Designing a minibinder against a helical repeat protein: one interface, substitution by substitution

The target is a pentatricopeptide repeat-containing protein from Pentapetalae, a family of helical-repeat proteins, many of which bind RNA in plant organelles. The site poses a mixed chemical problem. Its helices show a greasy strip of isoleucine and alanine, but lysines, an arginine and several glutamines surround that strip. A binder has to cover the hydrophobic part while answering the positive charges and giving the polar groups partners. Every structure and every verdict on binding below is computed; none comes from an experiment.

The target sequence: MIRKRTNDRSTNRKQPSSLWKNCNNLRALKQIHANIIIKGFNSNRAALRELIFAGAMTISGVINYAHQMFAQITEPDVFMWNTMIRGSSQSQNPSKVVLLYTQMENRGVKPDKFTLY
The starting binder, an 80-residue minibinder: MSEEELSEEEIEELLEEAGLAYVDVIEEHNVYLMDKEKQKRFRERYLEAVKKRIETGGKNALSFDFKKEAEKILKEVKAE

Computed backbone of the complex, before any changes:
């Protein structure tokens, strides 16, 4: 009859936006990251921007995991670079800020008015 | 037996498990420190292995250890 494992499919199943409602800690962030990767959204700019912003800016204390996620993005855009730089600055890690800025320039991504503000 | 098709719910559960195994392995093994090409190679090979297991394994996929598979593939990629 009813199987606990089958009910999500028929009841308007959990979607990425639903997972974001509860994203306030590292475990929840990892679940979203895993979902993005396994569902093939790892090249979707909007999904990656939200993921990076959550890890670097929104959720406190997870900046190290945000760096791990960011390192796996093939061609981060200016927004993602700026987000990581800002989040690292707020986490009081100035050597990572300098490293990120240097990497951004070395990869040909031009800093903009938001990069070091 | 193991030749029966996976239900849509079973596929979703396997995908969630496979994804969580992947993120656990990247964190535990500091994959972010690897060369970018090797990081991409690891991700692509792992995702292909997951797809193959789910598409061809039938019910046998339900007992598959995705984390062990990820660790095996990572070791192979590191050796290249």
């Amino acid at each position: 009859m009813i199987r606990k494992r089958t009910n999500d499919r028929s009841t308007n199943r959990k979607q990425p936006s639903s997972l974001w409602k509860n994203c306030n800690n590292l475990r929840a962030l990892k679940q979203i990251h895993a979902n993005i990767i396994i569902k093939g959204f790892n090249s979707n700019r909007a999904a990656l921007r939200e993921l990076i912003f959550a890890g670097a800016m929104t959720i406190s204390g997870v900046i190290n995991y945000a760096h791990q996620m960011f390192a796996q993005i093939t061609e981060p855009d200016v927004f993602m670079w700026n987000t990581m730089i800002r989040g690292s600055s707020q986490s009081q890690n100035p050597s990572k800020v300098v490293l990120l800025y240097t990497q951004m320039e070395n990869r040909g991504v031009k800093p903009d008015k938001f990069t070091l503000y | 037996m193991s030749e029966e098709e996976l239900s849509e719910e079973e596929i979703e559960e396997l995908l969630e498990e496979a994804g969580l195994a992947y993120v656990d392995v990247i964190e535990e093994h500091n994959v972010y420190l690897m060369d970018k090409e090797k990081q991409k190679r690891f991700r692509e090979r792992y995702l292909e292995a997951v797809k193959k297991r789910i598409e061809t394994g039938g019910k046998n996929a339900l007992s598959f250890d995705f984390k062990k598979e990820a660790e095996k593939i990572l070791k192979e990629v590191k050796a290249e």

In the starting model, helix 1 of the binder supplies most of the contacts. L15, L20, Y22 and V23 cover the target's Q31, H33, A34, I37 and I38, while E12 and E27 form salt bridges with target K39 and K30. Y32 in the following loop lies on target Q68. From helix 2, K36 reaches the target's loop near I73, and R43 and L47 lie against I37. This design is the first incumbent; each trial is compared with the incumbent of its moment.

Trial 1 makes E27Y and Y32W. Binder E27 pairs with target K30, and Y32 rests on target Q68. Together the substitutions are predicted to diminish binding, so the incumbent stays. Y27 now lies against target K30 and Y65, W32 covers H67 and Q68, and the binder shifts. The lost charge pair with K30 may outweigh the added aromatic surface.

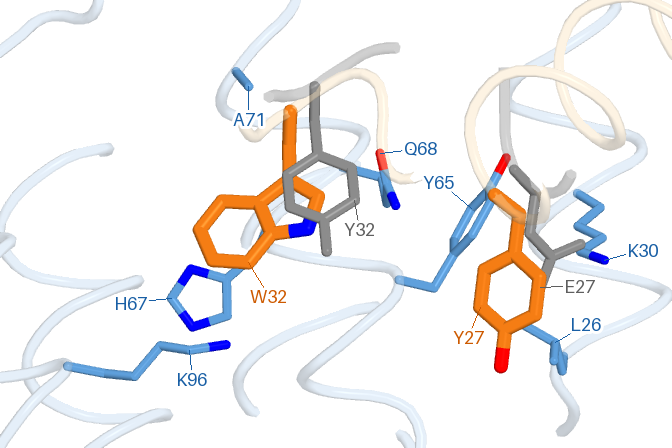
E27Y and Y32W, with the old side chains in gray, the new ones in orange and target residues including K30, Y65, H67 and Q68 in blue. The close-ups each come from a single predicted structure, whose polar contacts are dashed; the text counts only contacts that most of the models share.

Trial 2 makes E9V and L20F. Binder E9 has no lasting contact with the target; L20 nestles against target Q31 and A34. The pair is disfavored by the calculation, and the incumbent is kept. F20 still meets Q31 but loses A34 as the pose moves, perhaps because the larger ring fits less well there.

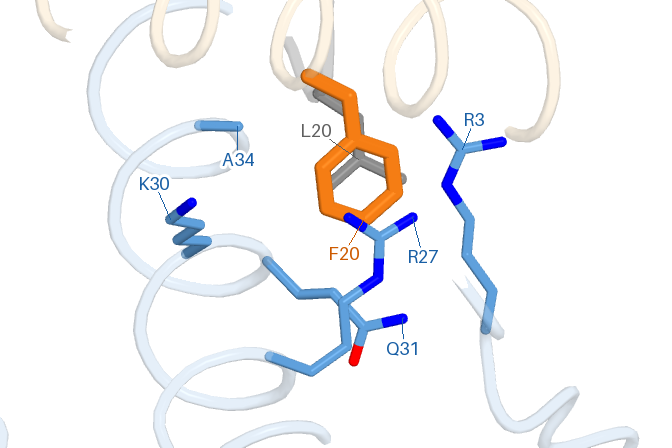
L20F, beside target residues K30, Q31 and A34.

Trial 3 makes L20A and Q39K. The first trims the leucine over target Q31 and A34; the second changes a helix 2 residue that only grazes target A71 and Q72. The modelled interaction gets much weaker, and the incumbent remains. The model no longer places the binder reliably, so no new contacts can be read. Alanine offers far less hydrophobic surface, a plausible cause, though Q39K may share the blame.

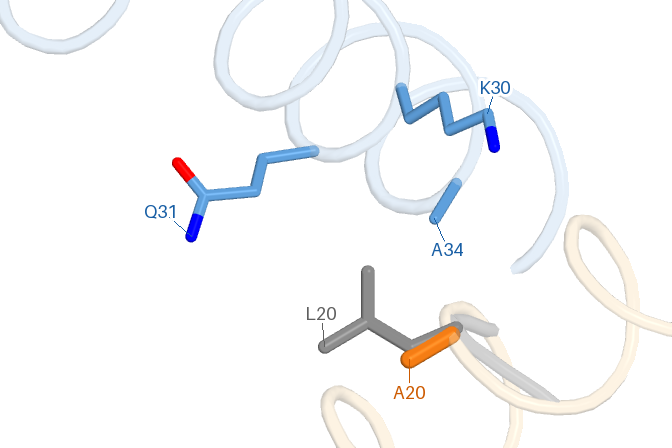
L20A laid onto the earlier design's pose, near target K30, Q31 and A34.

Trial 4 makes E12R and E13S. Binder E12 holds a salt bridge with target K39, while E13 touches nothing steadily. The change is predicted to diminish binding and is not carried forward. Neither new residue makes a lasting contact. An arginine cannot pair with a lysine, which probably explains at least part of the loss.

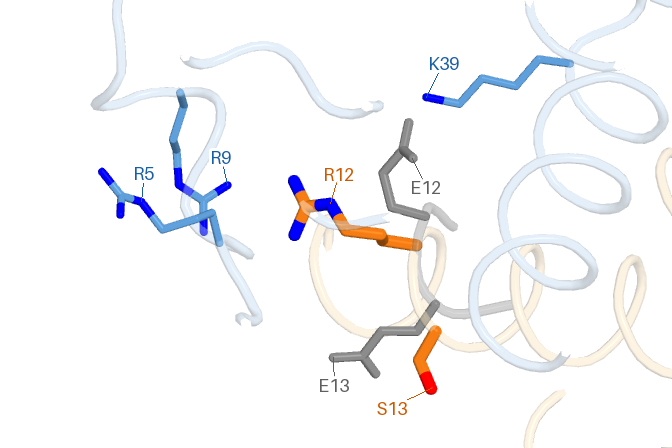
E12R and E13S, near target R5, R9 and K39.

Trial 5 makes E13D and Q39N. Binder E13 has no firm contact, and Q39 only brushes target A71 and Q72. The calculation sees practically no difference, and the incumbent stays. The pose shifts, and neither D13 nor N39 settles on a target residue, which fits positions that carry little of this interface.

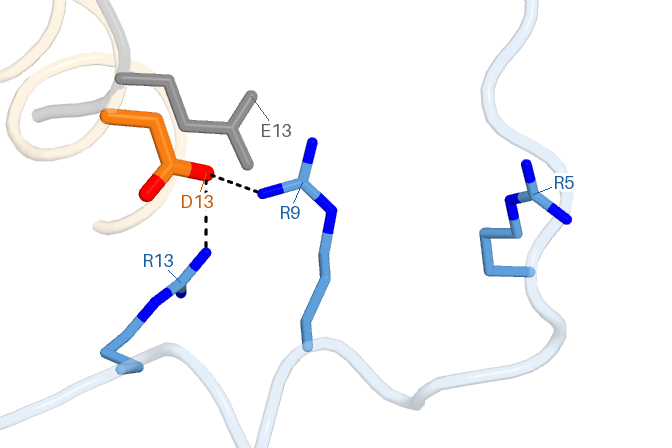
E13D, near target R5, R9 and R13.

Trial 6 makes A18V and K36L. Binder A18 lightly touches target I38. K36 hydrogen-bonds to the backbone of target A71 and I73, yet its positive charge sits near that of target R107. Predicted binding falls sharply, and the incumbent holds. With no dependable pose, the contacts cannot explain the fall or divide it between the two substitutions.

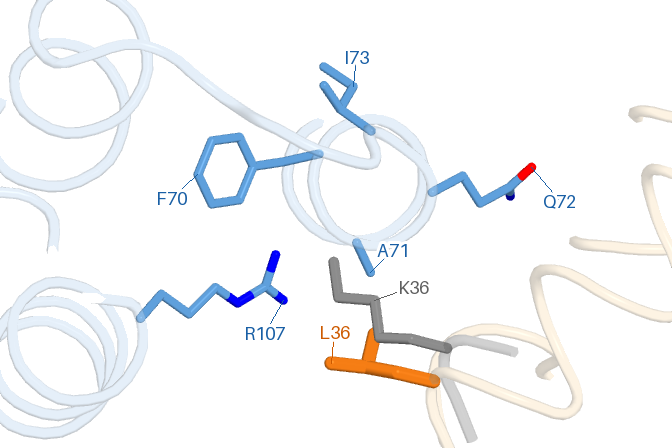
K36L, beside target A71, I73 and R107.

Trial 7 makes L20F and V23Q. Binder L20 covers target Q31 and A34; V23 covers H33 and A34. The pair is strongly disfavored by the calculation, so the incumbent is unchanged. Again the placement is unreliable. Putting a polar glutamine where valine met the alanine is a likely contributor, but the two effects are not separated.

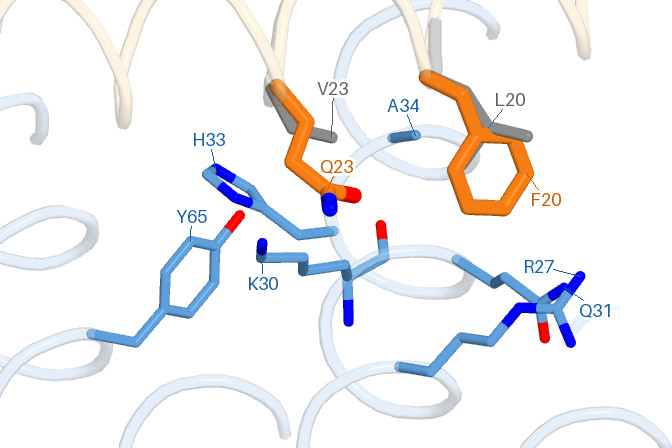
L20F and V23Q laid onto the earlier design's pose, near target Q31, H33 and A34.

Trial 8 makes E27K and Y32E. Binder E27 is the salt-bridge partner of target K30, and Y32 lies on target Q68. The modelled interaction becomes far weaker, and the incumbent survives. No trustworthy pose emerges. K27 would bring a positive charge towards K30, so repulsion is a reasonable suspect, with the loss of the tyrosine ring as another.

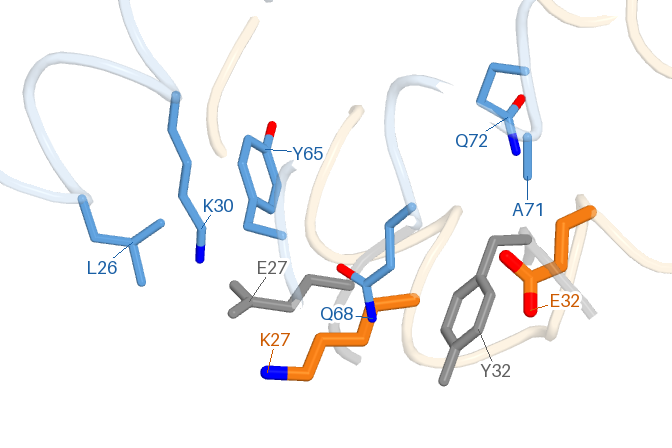
Y32E and E27K, near target K30, Y65 and Q68.

Trial 9 makes V31T and K36Q. Binder V31 has no steady contact; K36 has its backbone hydrogen bonds to the target and its awkward nearness to R107. This pair is predicted to boost binding and becomes the new incumbent. T31 lightly meets target Q68 and Q72, and Q36 lightly meets I73, T74 and R107. After a shift, V23 and E27 also lie against K30, and Q39 hydrogen-bonds to Q72, though L47 leaves I38. Removing a positive charge from beside R107 may help, even at the cost of K36's hydrogen bonds.

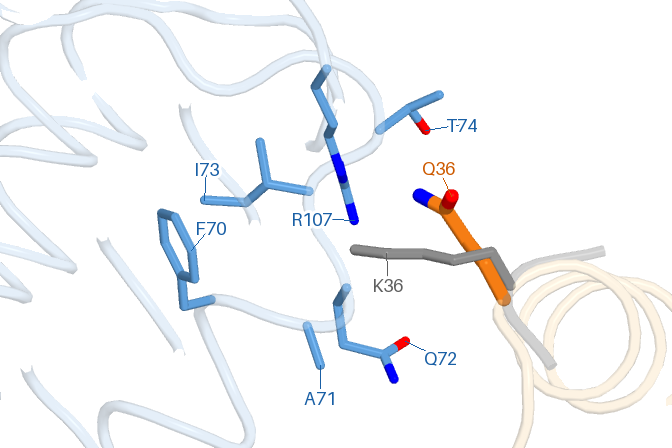
K36Q, beside target I73, T74 and R107.

Trial 10, starting from that design, makes E16D and L20E. Binder E16 is free of the target; L20 still covers target Q31 and A34. The calculation disfavors the pair, and the incumbent stays. D16 gains a salt bridge with target R13, but E20 only skims Q31 and A34, and E27 loses its packing against K30. A charged group is a poor substitute for leucine beside an alanine, which may cost more than the new salt bridge returns.

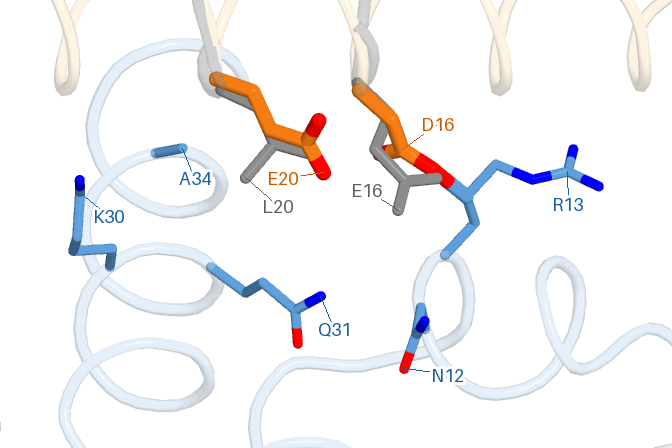
L20E and E16D, near target R13, Q31 and A34.

Trial 11 makes Y32K and R43K. Binder Y32 lies on target Q68 and hydrogen-bonds to it through its backbone, while R43 hydrogen-bonds to target Q72. Predicted binding drops, so the substitutions are not kept. K32 retains the backbone bond and touches H67 and Q68, but it stands near the like-charged K96. K43 swaps the Q72 bond for contact with I37. Repulsion at K96 is one probable cost; the lost hydrogen bond may be another.

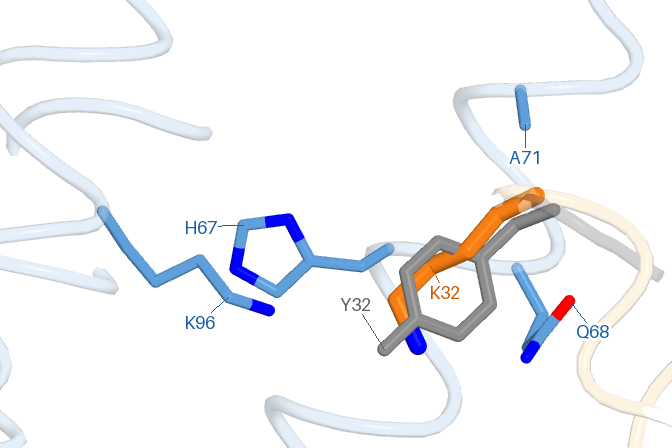
Y32K, near target H67, Q68 and K96.

Trial 12 makes E16I and V23L. Binder E16 has no firm contact, and V23 fits against target K30, H33 and A34. The modelled interaction gets much weaker, leaving the incumbent in place. L23 keeps H33 and A34 but loses K30; nearby, D24 loses its salt bridge with K30 and Y22 its hydrogen bond to Q72. The bulkier leucine may disturb these neighbors, though E16I is not ruled out.

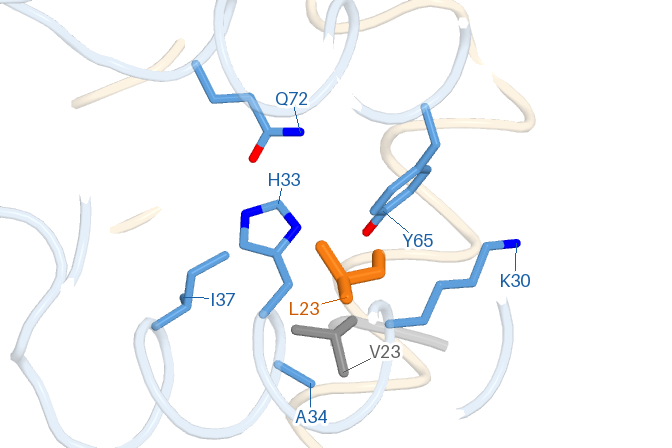
V23L, near target K30, H33, A34 and Q72.

Trial 13 makes Y22F and H29N. Binder Y22 lies on target I37 and hydrogen-bonds to Q72; H29 touches nothing steadily. The pair is favored by the calculation and becomes the incumbent. F22 covers both I37 and Q72 without the hydrogen bond, L47 regains I38, and N29 stays free of the target. A fully nonpolar ring may suit I37 better, but H29N could also contribute.

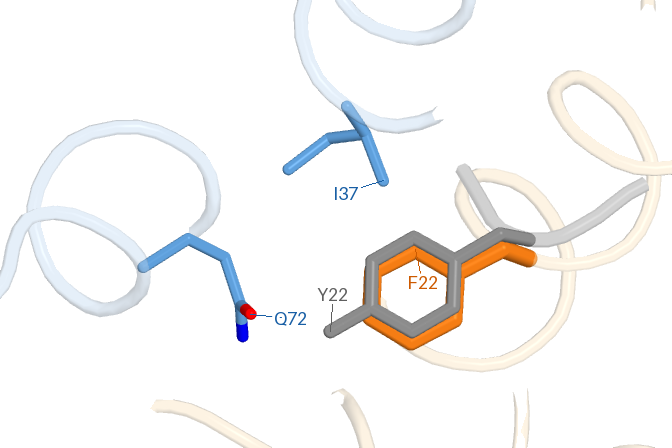
Y22F, beside target I37 and Q72.

Trial 14 makes E27D and Q39N. Binder E27 now lies against target K30 and Y65 and keeps its salt bridge with K30, while Q39 hydrogen-bonds to Q72. Both side chains become shorter. Binding is predicted to improve again, and this design takes over as incumbent. D27 and N39 preserve those contacts, so they do not themselves explain the gain. Elsewhere, Q36 acquires a hydrogen bond to the backbone of T74, which may help, while I26 loses a backbone bond to Q68.

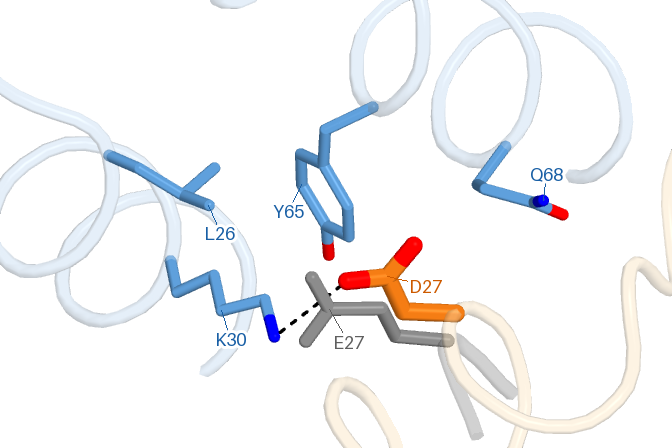
E27D, near target K30, Y65 and Q68.

Trial 15 makes Q36V and K40Q. Binder Q36 hydrogen-bonds to the backbone of target T74 and lies against T74 and R107; K40 grazes T74. The prediction is essentially level, and the incumbent is retained. V36 still covers T74 and R107 but gives up the hydrogen bond, and Q40 touches T74 as lightly as before. Perhaps the preserved packing offsets the lost bond.

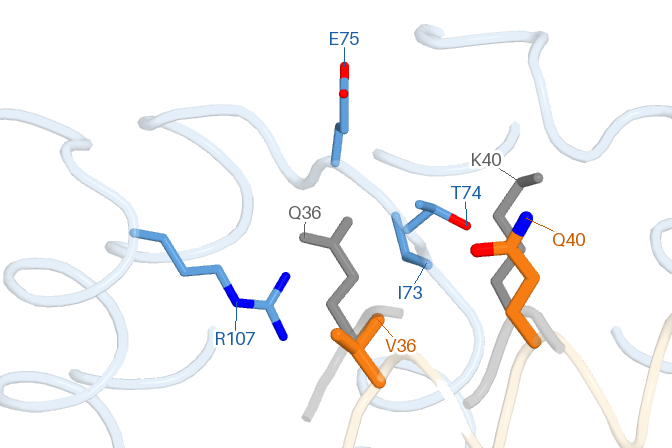
Q36V and K40Q, near target T74, E75 and R107.

Trial 16 makes F22E and Q36I. Binder F22 covers target I37 and Q72, and Q36 has the T74 and R107 contacts just described. The calculation turns strongly against the pair, and the incumbent stands. The pose is not dependable. An acidic group facing I37 is the likelier problem, though the trial cannot isolate it.

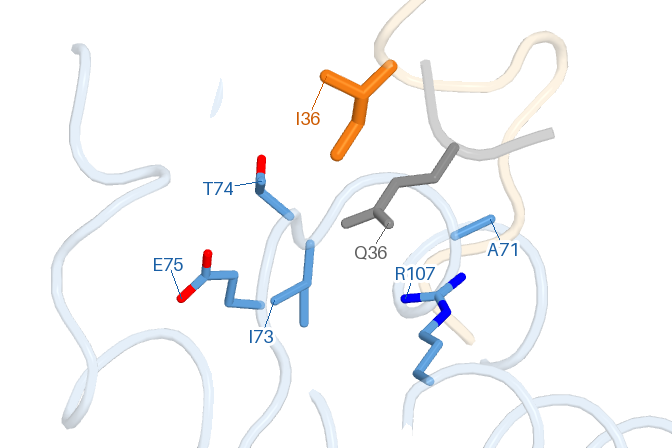
Q36I laid onto the earlier design's pose, near target I73, T74 and R107.

Trial 17 makes G19R and N39D. Binder G19 lightly touches target A34 and I38, and N39 hydrogen-bonds to Q72. Predicted binding falls heavily, and neither substitution is adopted. No reliable placement remains to inspect. A long, charged arginine in place of glycine may be too large for this close, greasy spot, but N39D could matter too.

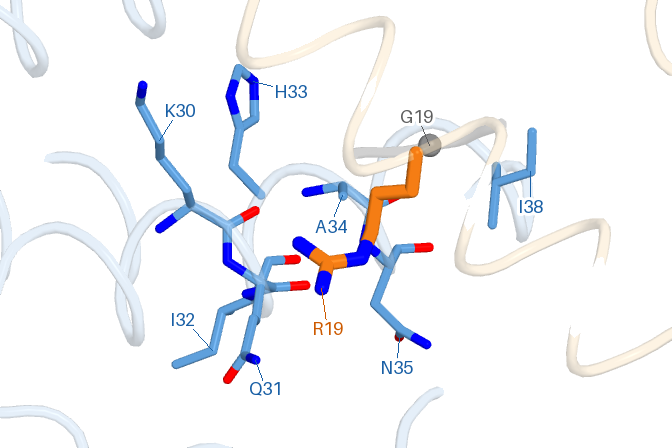
G19R laid onto the earlier design's pose, near target H33, A34 and I38.

The overall best is therefore the design from trial 14, carrying Y22F, E27D, H29N, V31T, K36Q and Q39N. It is predicted to bind far better than the starting design.

The final binder sequence: MSEEELSEEEIEELLEEAGLAFVDVIDENNTYLMDQEKNKRFRERYLEAVKKRIETGGKNALSFDFKKEAEKILKEVKAE

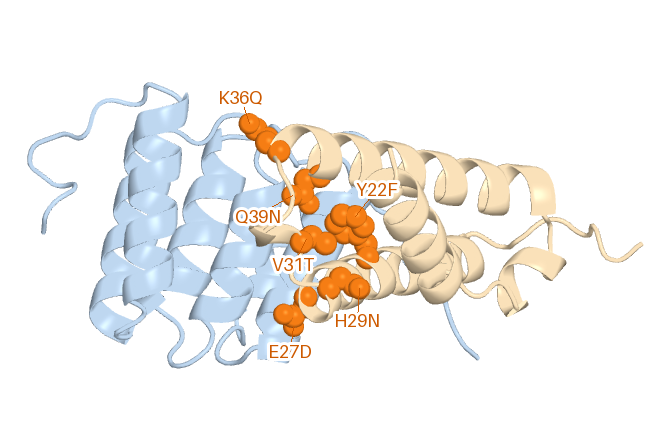
The whole final complex, with the target in pale blue, the binder in pale orange and the side chains that differ from the start as orange spheres.

What this target wants, as far as the predictions favor anything, is a fitted hydrophobic face on helix 1 with acids beside it. At binder position 20, leucine is best kept over target Q31 and A34: phenylalanine, alanine and glutamate all appear in weaker designs, always with a partner substitution. Valine at 23 is likewise preferred to glutamine or leucine. Position 22 favors an aromatic ring against I37, with phenylalanine in the best design and glutamate in a much weaker one. L15 and L47 add hydrophobic contact but are untested, and position 19 probably needs to stay small.

Target K30 and K39 call for acids. Keep aspartate or glutamate at 27 and glutamate at 12, and avoid positive charge at both. D24, also untested, adds a second salt bridge to K30. In the loop, tyrosine at 32 spans H67, Q68, K96 and L99; tryptophan, glutamate and lysine there all accompany losses. On helix 2, position 36 seems to favor an uncharged side chain near R107, with glutamine and valine about equal, but leucine and isoleucine appear in failed pairs. Asparagine at 39 and arginine at 43 supply hydrogen bonds to Q72, and lysine at either comes with weaker predictions. Because substitutions came in pairs, these are preferences to test singly, not settled rules.